Designing a minibinder against Regulator of ribonuclease activity B

A histidine sits on a strand of our target, its ring surrounded by glutamates and aspartates. The protein is Regulator of ribonuclease activity B from Thorsellia, and the binder is a 71-residue miniprotein, a long opening loop followed by helices. Every structure and binding outcome here comes from computation, not measurement.

Target sequence: MASTYPALTEEQIEYYEQIKIETRDIIKNLLDDGSLPDALYLIEHHFASDDFEQLENLAVEAFKLDFEVTDAEELEDENGEVFFACDVVCEMNLVAEKIDEQVELMIKLAGKFNCEYDGWGTYFEDGSDEDDGVIFDDE

Starting binder: PPFPRFYGPFPFSFRRYRREDREELRELMRKYGPKELEEAERLLAEGRKREAEEAFRRLYYIYRRALRKAR

The predicted pose of the binder on its target:
Amino acid sequence: MASTYPALTEEQIEYYEQIKIETRDIIKNLLDDGSLPDALYLIEHHFASDDFEQLENLAVEAFKLDFEVTDAEELEDENGEVFFACDVVCEMNLVAEKIDEQVELMIKLAGKFNCEYDGWGTYFEDGSDEDDGVIFDDE
Amino acid sequence: PPFPRFYGPFPFSFRRYRREDREELRELMRKYGPKELEEAERLLAEGRKREAEEAFRRLYYIYRRALRKAR
């Protein structure tokens, strides 16, 4: 692992510590709202770049690491400037320490390919049929 | 059940926030993704929650990137 990716810089370590805090907040919010603690969650790691090719190179590496990867999406930032984003995705139990391990890897991937890792997100899981999700259709 | 179902770090943990924190959140959304916010609000008024959630998700990406780049 260390030989494949450089050690985290001081800035990356600080960001990793910030995301570890956010991870626990996300989990707390999910569980406080009634999301099931034992469900499998689709964990989406968010990446961005101004350079489509750099983001695609990251996506290829993530795919080789056995993650699912979404097609890059073109977005406009707050100044109207175009950037590209994709998600590196896996399904797992909602376990903070395991997510921390992935976050460290994601920060390393971003550094290697000169992309930005923007944190992760997931979806509320209540055991219902997600396509019939009461949350969305029960306006 | 919460809406949106997407959970990430601030600002997309809407249920946790007090009323005044929700107003601050809306001001941030307007600052970073005014097009996405307007689209999401229009879609909600039309009862199109799933499409509104996608607009909020795009806004989240724009906001998170802006914060990351500011560092």

Each candidate makes one or more replacements in the parent sequence, the best binder so far.

What happens if we change Arg58 to Tyr, in the binder's fourth helix?

Result: the candidate scores below the parent sequence and is dropped. Arg58 rests against target Leu75, which might seem to suit a ring, but the tyrosine variant cannot be placed reliably, so no contacts explain the loss.

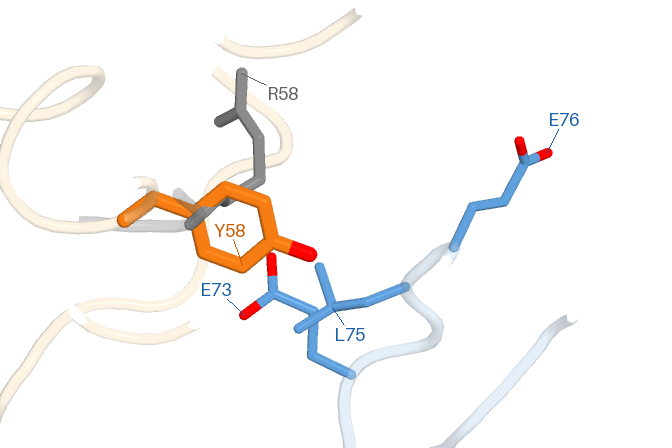
Arg58 to Tyr, overlaid on the earlier pose near target Glu73, Leu75 and Glu76, with the old side chain gray, the new one orange and target residues blue. These views use one predicted model apiece and draw its polar contacts as dashes; the text follows the consensus of the predictions, so the two can differ.

How about Lys49 to Arg, earlier in that helix?

Result: the score is about the same, and Lys49 stays. The lysine only grazes target Ile135, and the arginine only grazes target Gly133 and Val134. Neither finds a steady partner for its charge.

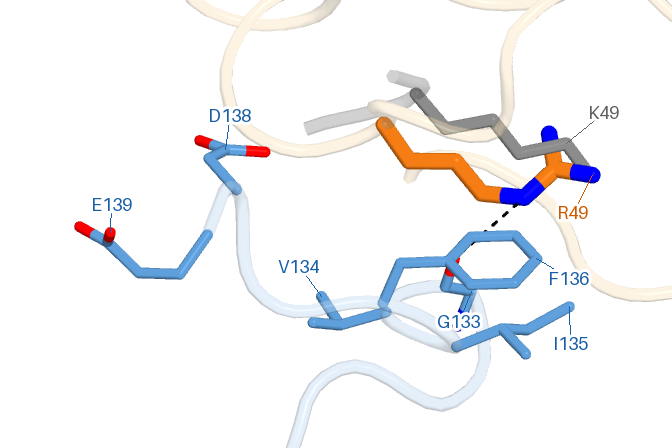
Lys49 to Arg, beside target Gly133, Val134 and Ile135.

What if Arg5 to Lys, in the opening loop, comes with Ile62 to Tyr, in the fourth helix?

Result: this pair is predicted to bind far worse and is discarded. In the parent sequence, Arg5 lies against target Phe124 and hydrogen-bonds to its backbone, while Ile62 fits against target Asp77 and Phe83. The candidate has no dependable placement. Tyrosine may crowd the isoleucine's space, but either replacement could be responsible.

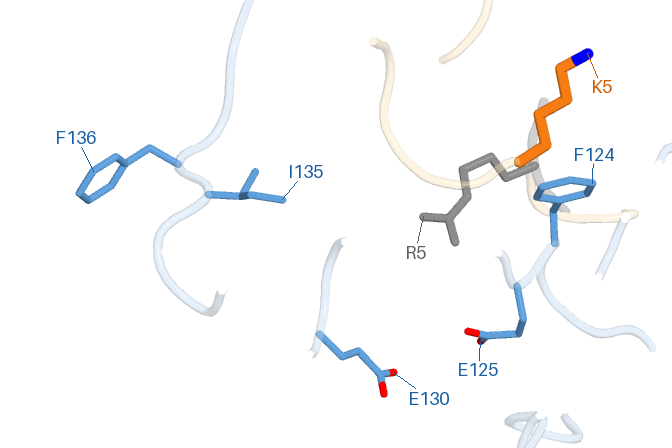
Arg5 to Lys, near target Phe124, Glu125 and Glu130.

Does Pro2 to Ser, near the binder's amino terminus, make a difference?

Result: predicted binding is essentially unchanged, so Pro2 remains. Proline leans on target Phe124, whereas serine just brushes target Asp132. Contacts appear elsewhere, including a hydrogen bond from binder Arg57 to target Tyr123, without a net benefit.

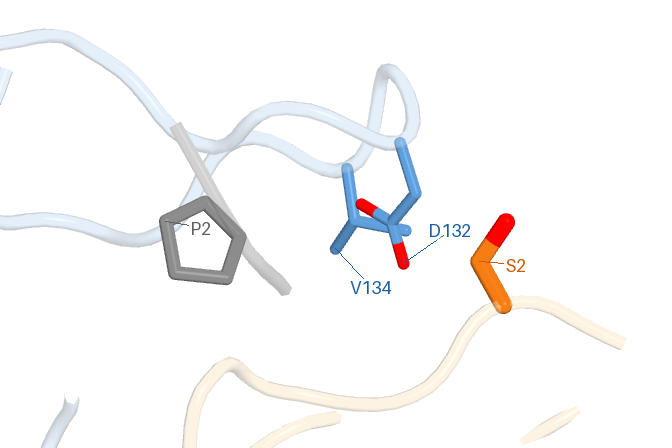
Pro2 to Ser, with the old binder overlaid on the new pose, near target Asp132 and Val134.

What would you expect from Leu59 to Ile, in the fourth helix?

Result: the modelled interface improves, and Ile59 enters the parent sequence. Neither side chain holds a steady contact with the target. Nearby, binder Arg57 gains a hydrogen bond to target Tyr123, and binder Arg65 trades a salt bridge with target Glu116 for one with Asp77. Binder Lys35 and Arg68 let go of target Glu76 and Tyr15, respectively. Branching closer to the backbone may adjust how the helix sits, though that is an inference.

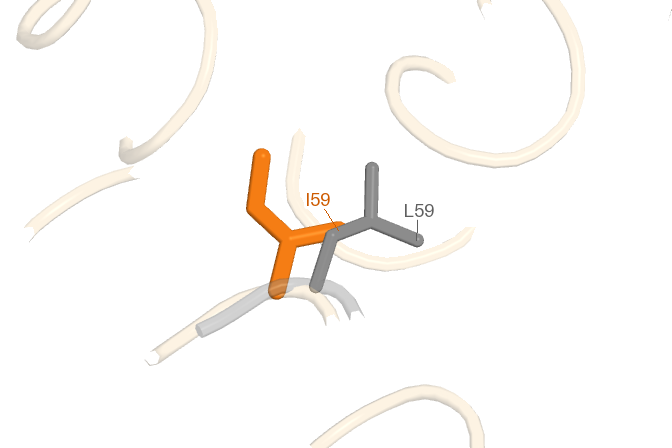
Leu59 to Ile, with no target residue near enough to draw.

And a charge reversal near the end of that helix, Arg68 to Glu?

Result: the candidate is inferior by the score and is set aside. In the current parent sequence, Arg68 forms salt bridges with target Glu116 and Asp118. Glutamate still touches Glu116, but now sets negative charge beside negative charge. Lost attraction and added repulsion probably explain the decline, and binder Arg50 also loses its bridge to target Asp131.

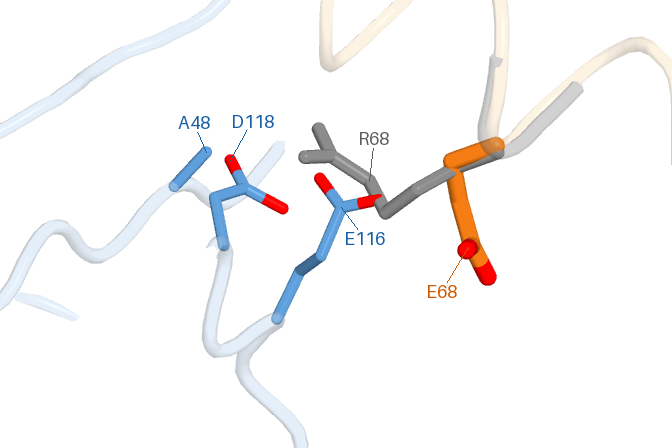
Arg68 to Glu, facing target Ala48, Glu116 and Asp118.

How does Arg16 to Lys fare, in the first helix?

Result: it scores level with the parent sequence, which keeps Arg16. The arginine pairs with target Asp33, while lysine makes no lasting contact. That bridge apparently adds little, as is common for ion pairs exposed to water.

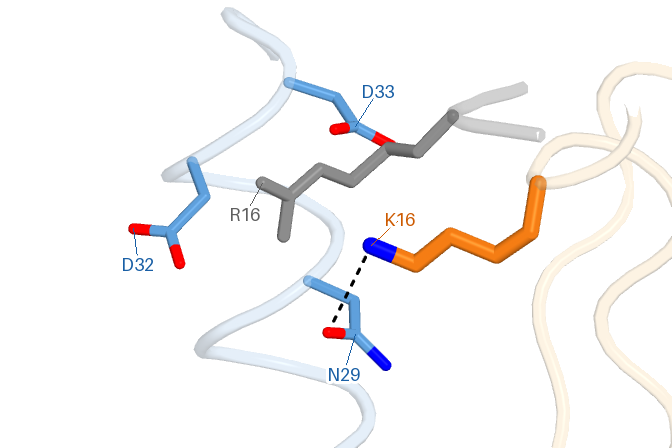
Arg16 to Lys, near target Asn29, Asp32 and Asp33.

What follows from Glu53 to Asp together with Arg65 to Phe, both in the fourth helix?

Result: the modelled interface deteriorates sharply, and neither is kept. Glu53 lies against target Val134. Arg65 bridges to target Asp50, Asp77 and Glu81 while resting on Phe83. Phenylalanine cannot pair with those acids, a plausible cause, but the candidate yields no trustworthy complex and the shorter side chain at 53 may contribute.

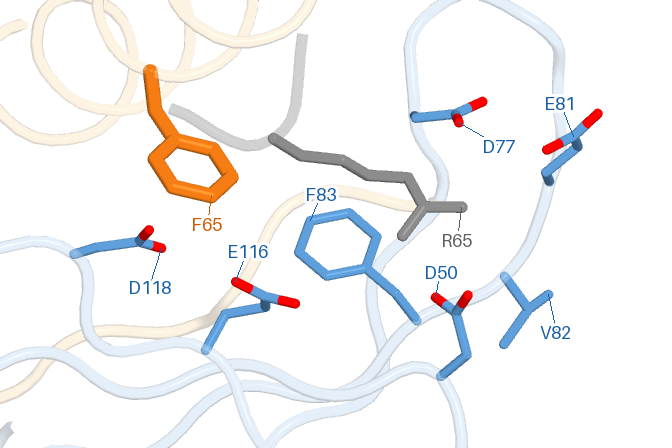
Arg65 to Phe, overlaid on the earlier pose among target Asp50, Asp77, Glu81 and Phe83.

Does Arg22 to Lys, in the second helix, matter?

Result: the score hardly moves, and Arg22 is retained. A glancing contact with target Asp137 disappears. The binder also shifts, its Arg5 gaining a bridge to target Asp129 as its Arg50 loses one to target Asp131, among other exchanges that may cancel out.

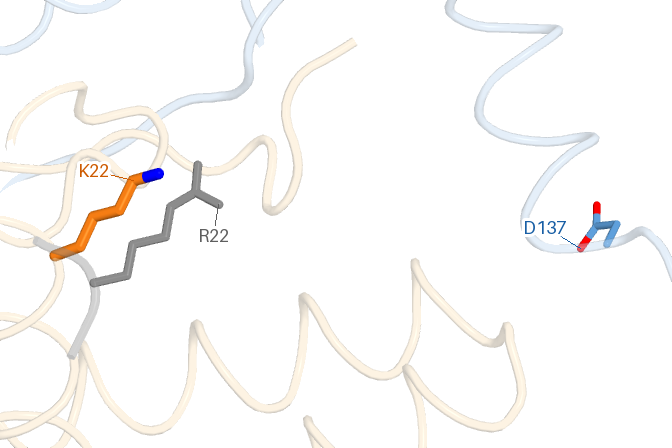
Arg22 to Lys, beside target Asp137.

What of Pro2 to Thr in the loop, combined with Arg65 to Trp in the fourth helix?

Result: the candidate scores far below the parent sequence and goes no further. Its position on the target is uncertain. In the parent sequence Pro2 merely skims target Phe136, so suspicion falls on putting a bulky, neutral ring where Arg65 meets its acidic partners, though the pair cannot prove it.

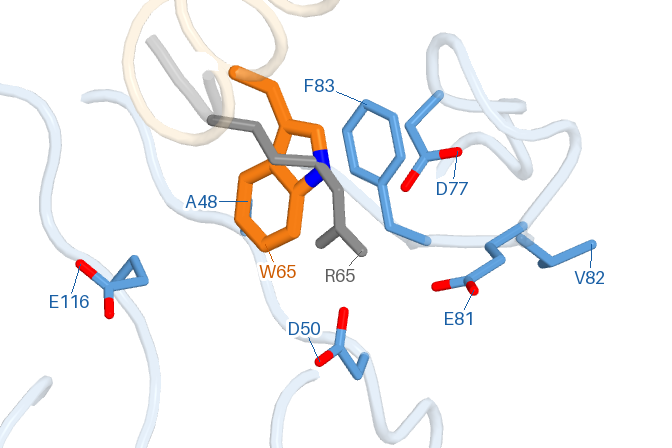
Arg65 to Trp, among target Asp50, Asp77, Glu81 and Phe83.

What does Arg65 to Ser do by itself?

Result: it is predicted to bind worse, so Arg65 stays. Serine still touches target Phe83, but the bridges to target Asp50, Asp77 and Glu81 vanish. Binder Lys69 picks up Asp77 without making good the loss. Since a small side chain also suffers, bulk is unlikely to be the whole problem here: charge and reach seem to matter.

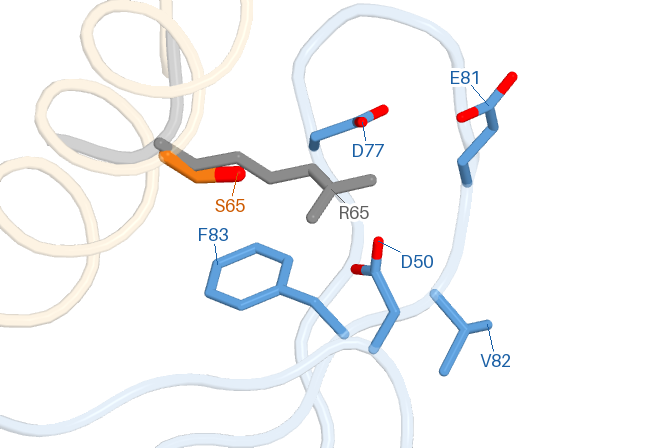
Arg65 to Ser, with target Asp50, Asp77, Glu81 and Phe83.

Where does Arg57 to Lys, in the fourth helix, leave us?

Result: this candidate is superior by the score and becomes the parent sequence. Lysine preserves the salt bridges to target Glu44 and Asp87, although in this model it lacks arginine's hydrogen bond to target Tyr123. Binder Pro2 regains target Phe124, and binder Lys35 regains target Glu76. The compact charged group may fit more comfortably, but the local contacts alone do not explain the gain.

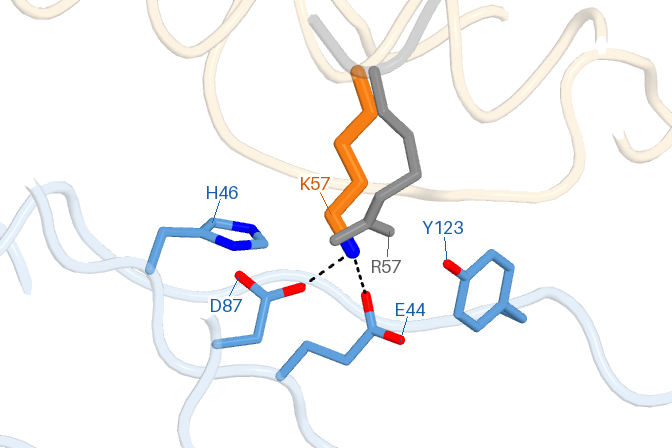
Arg57 to Lys, near target Glu44, His46, Asp87 and Tyr123.

How does the opening loop take Arg5 to His?

Result: predicted binding holds about steady, and histidine is not adopted. A backbone hydrogen bond with target Phe124 gives way to packing against the same residue, and the contacts just regained by binder Pro2 and Lys35 lapse. In this parent sequence, position 5 does not appear to need arginine.

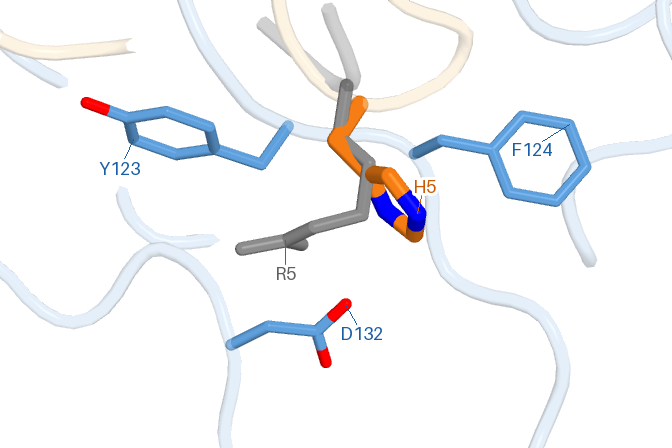
Arg5 to His, near target Tyr123, Phe124 and Asp132.

What happens with Phe6 to Tyr and Gly8 to Thr, both in that loop?

Result: the modelled interface improves greatly, and both join the parent sequence. Phe6 simply rests on target Tyr123. Tyr6 keeps that contact, spreads over target Glu44, His46, Gly121 and Thr122, and hydrogen-bonds to Glu44, His46 and the Gly121 backbone. Thr8, like the glycine before it, makes only faint contact around target Ile26.

Elsewhere, binder Arg5, Pro9 and Phe10 gain contacts with target Glu125, Ile26 and Asp25, respectively, while binder Lys57 loses its bridge to target Asp87. Tyrosine's hydroxyl, able to donate and accept hydrogen bonds, looks well suited to this polar patch, but threonine could also help by restraining the loop.

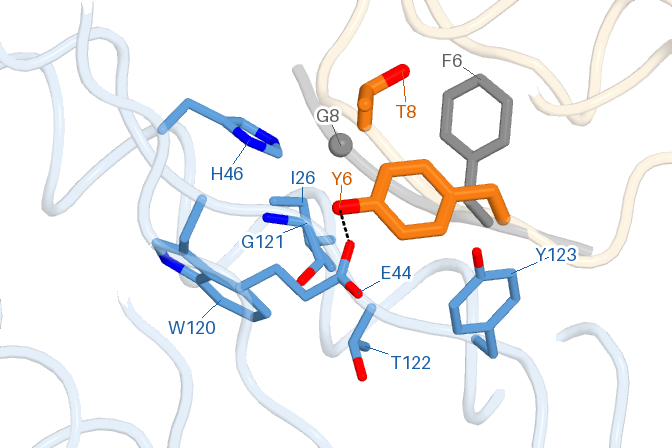
Phe6 to Tyr and Gly8 to Thr, with target Ile26, Glu44, His46, Gly121 and Tyr123.

And if we change Tyr6 to Met, leaving Thr8 in place?

Result: the candidate is far inferior by the score, and Tyr6 stays. Methionine holds on only to target Tyr123, the hydrogen bonds at this position disappear, and the binder shifts. This isolates position 6 as important. Phenylalanine and methionine both lack the hydroxyl, which supports the inference that this patch rewards hydrogen bonding as well as packing.

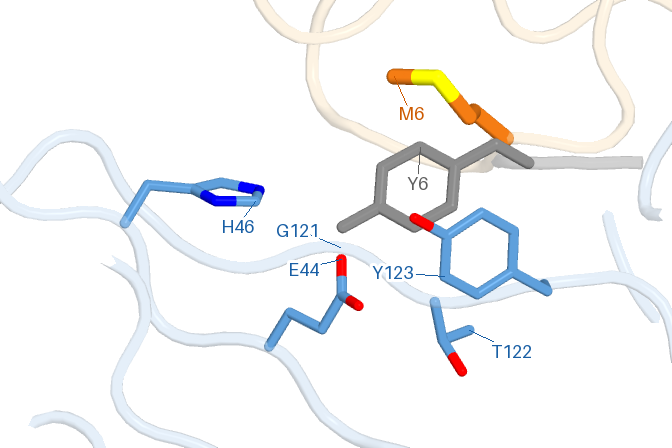
Tyr6 to Met, beside target Glu44, His46 and Tyr123.

What do you predict for Arg15 to His in the first helix, with Lys57 to Gln in the fourth?

Result: predicted binding is much worse, and the parent sequence stands. Arg15 hydrogen-bonds to target Asn29 and bridges to Asp33, while Lys57 now bridges to target Glu44 and hydrogen-bonds to Tyr123. Their replacements scarcely reach these partners, and the binder moves, its opening loop pairing with the target's tail at Ile135 and Asp137. Lost positive charge is a likely cause, but we cannot divide the effect between the positions.

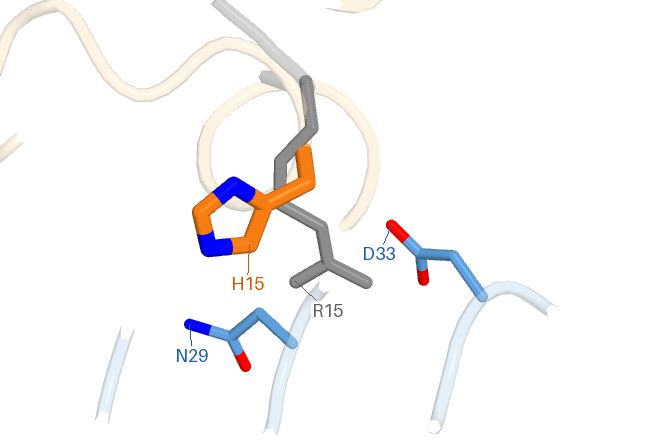
Arg15 to His, near target Asn29 and Asp33.

How about Arg5 to Gln in the loop, alongside Arg65 to Gly in the fourth helix?

Result: the pair scores far below the parent sequence and is rejected. No reliable arrangement emerges. By now Arg5 bridges to target Glu125 and Glu130, which neutral glutamine cannot do. Glycine removes the side chain serving target Asp50, Asp77 and Glu81, and tends to loosen helices. Both replacements may contribute.

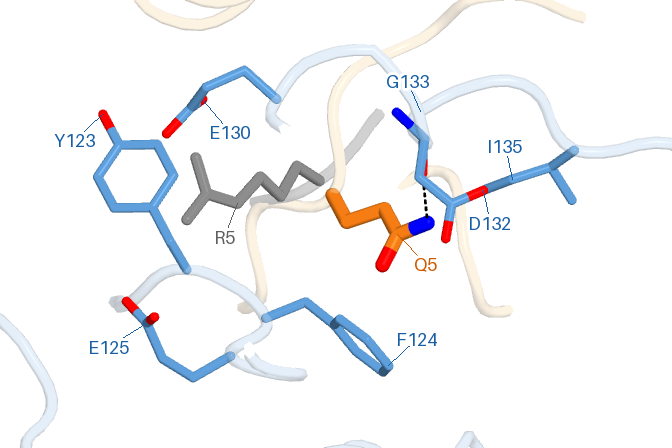
Arg5 to Gln, near target Phe124, Glu125 and Glu130.

The best design overall carries Phe6 to Tyr, Gly8 to Thr, Arg57 to Lys and Leu59 to Ile. It is predicted to bind far better than the start, with a confidently modelled interface.

Final binder: PPFPRYYTPFPFSFRRYRREDREELRELMRKYGPKELEEAERLLAEGRKREAEEAFKRIYYIYRRALRKAR

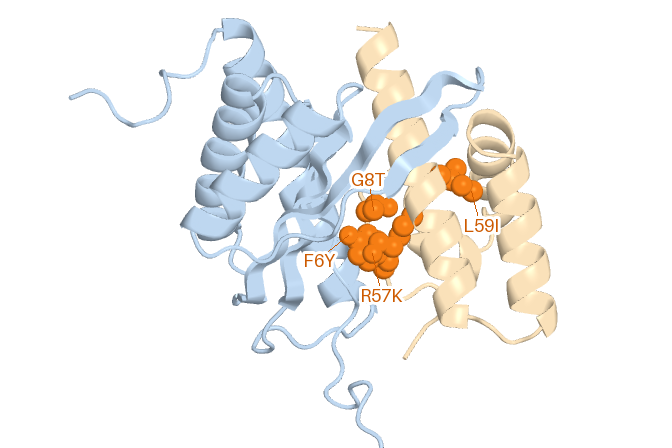
The whole final complex, target pale blue and binder pale orange, with side chains that differ from the start as orange spheres.

So what does this target want? In the binder's loop, the predictions favor tyrosine at 6, hydrogen-bonding to target Glu44 and His46. Thr8 accompanies it, though its own contribution is unknown. On either side of Tyr6, binder Arg5 and Tyr7 pair backbone to backbone with target Phe124 and Thr122. Binder Arg15 meets target Asn29 and Asp33, but is never varied alone.

Along the fourth helix, the predictions favor well-placed positive charge: lysine at 57 for target Glu44, arginine at 58 for target Glu73 and Leu75, arginine at 65 for target Asp50, Asp77 and Glu81, and arginine at 68 for target Asp118. Isoleucine is preferred to leucine at 59, apparently indirectly. Binder Tyr60 and Tyr61 cover target His46, binder Ile62 meets target Phe83, and binder Arg64 bridges to target Glu22, roles that rest mainly on the modelled structure.

The predictions argue against methionine at 6, tyrosine at 58, an uncharged residue at 65 and an acid at 68. The single replacements tried at 2, 5, 16, 22 and 49 change little, so even on this acidic target, a positive charge seems to count according to where it sits.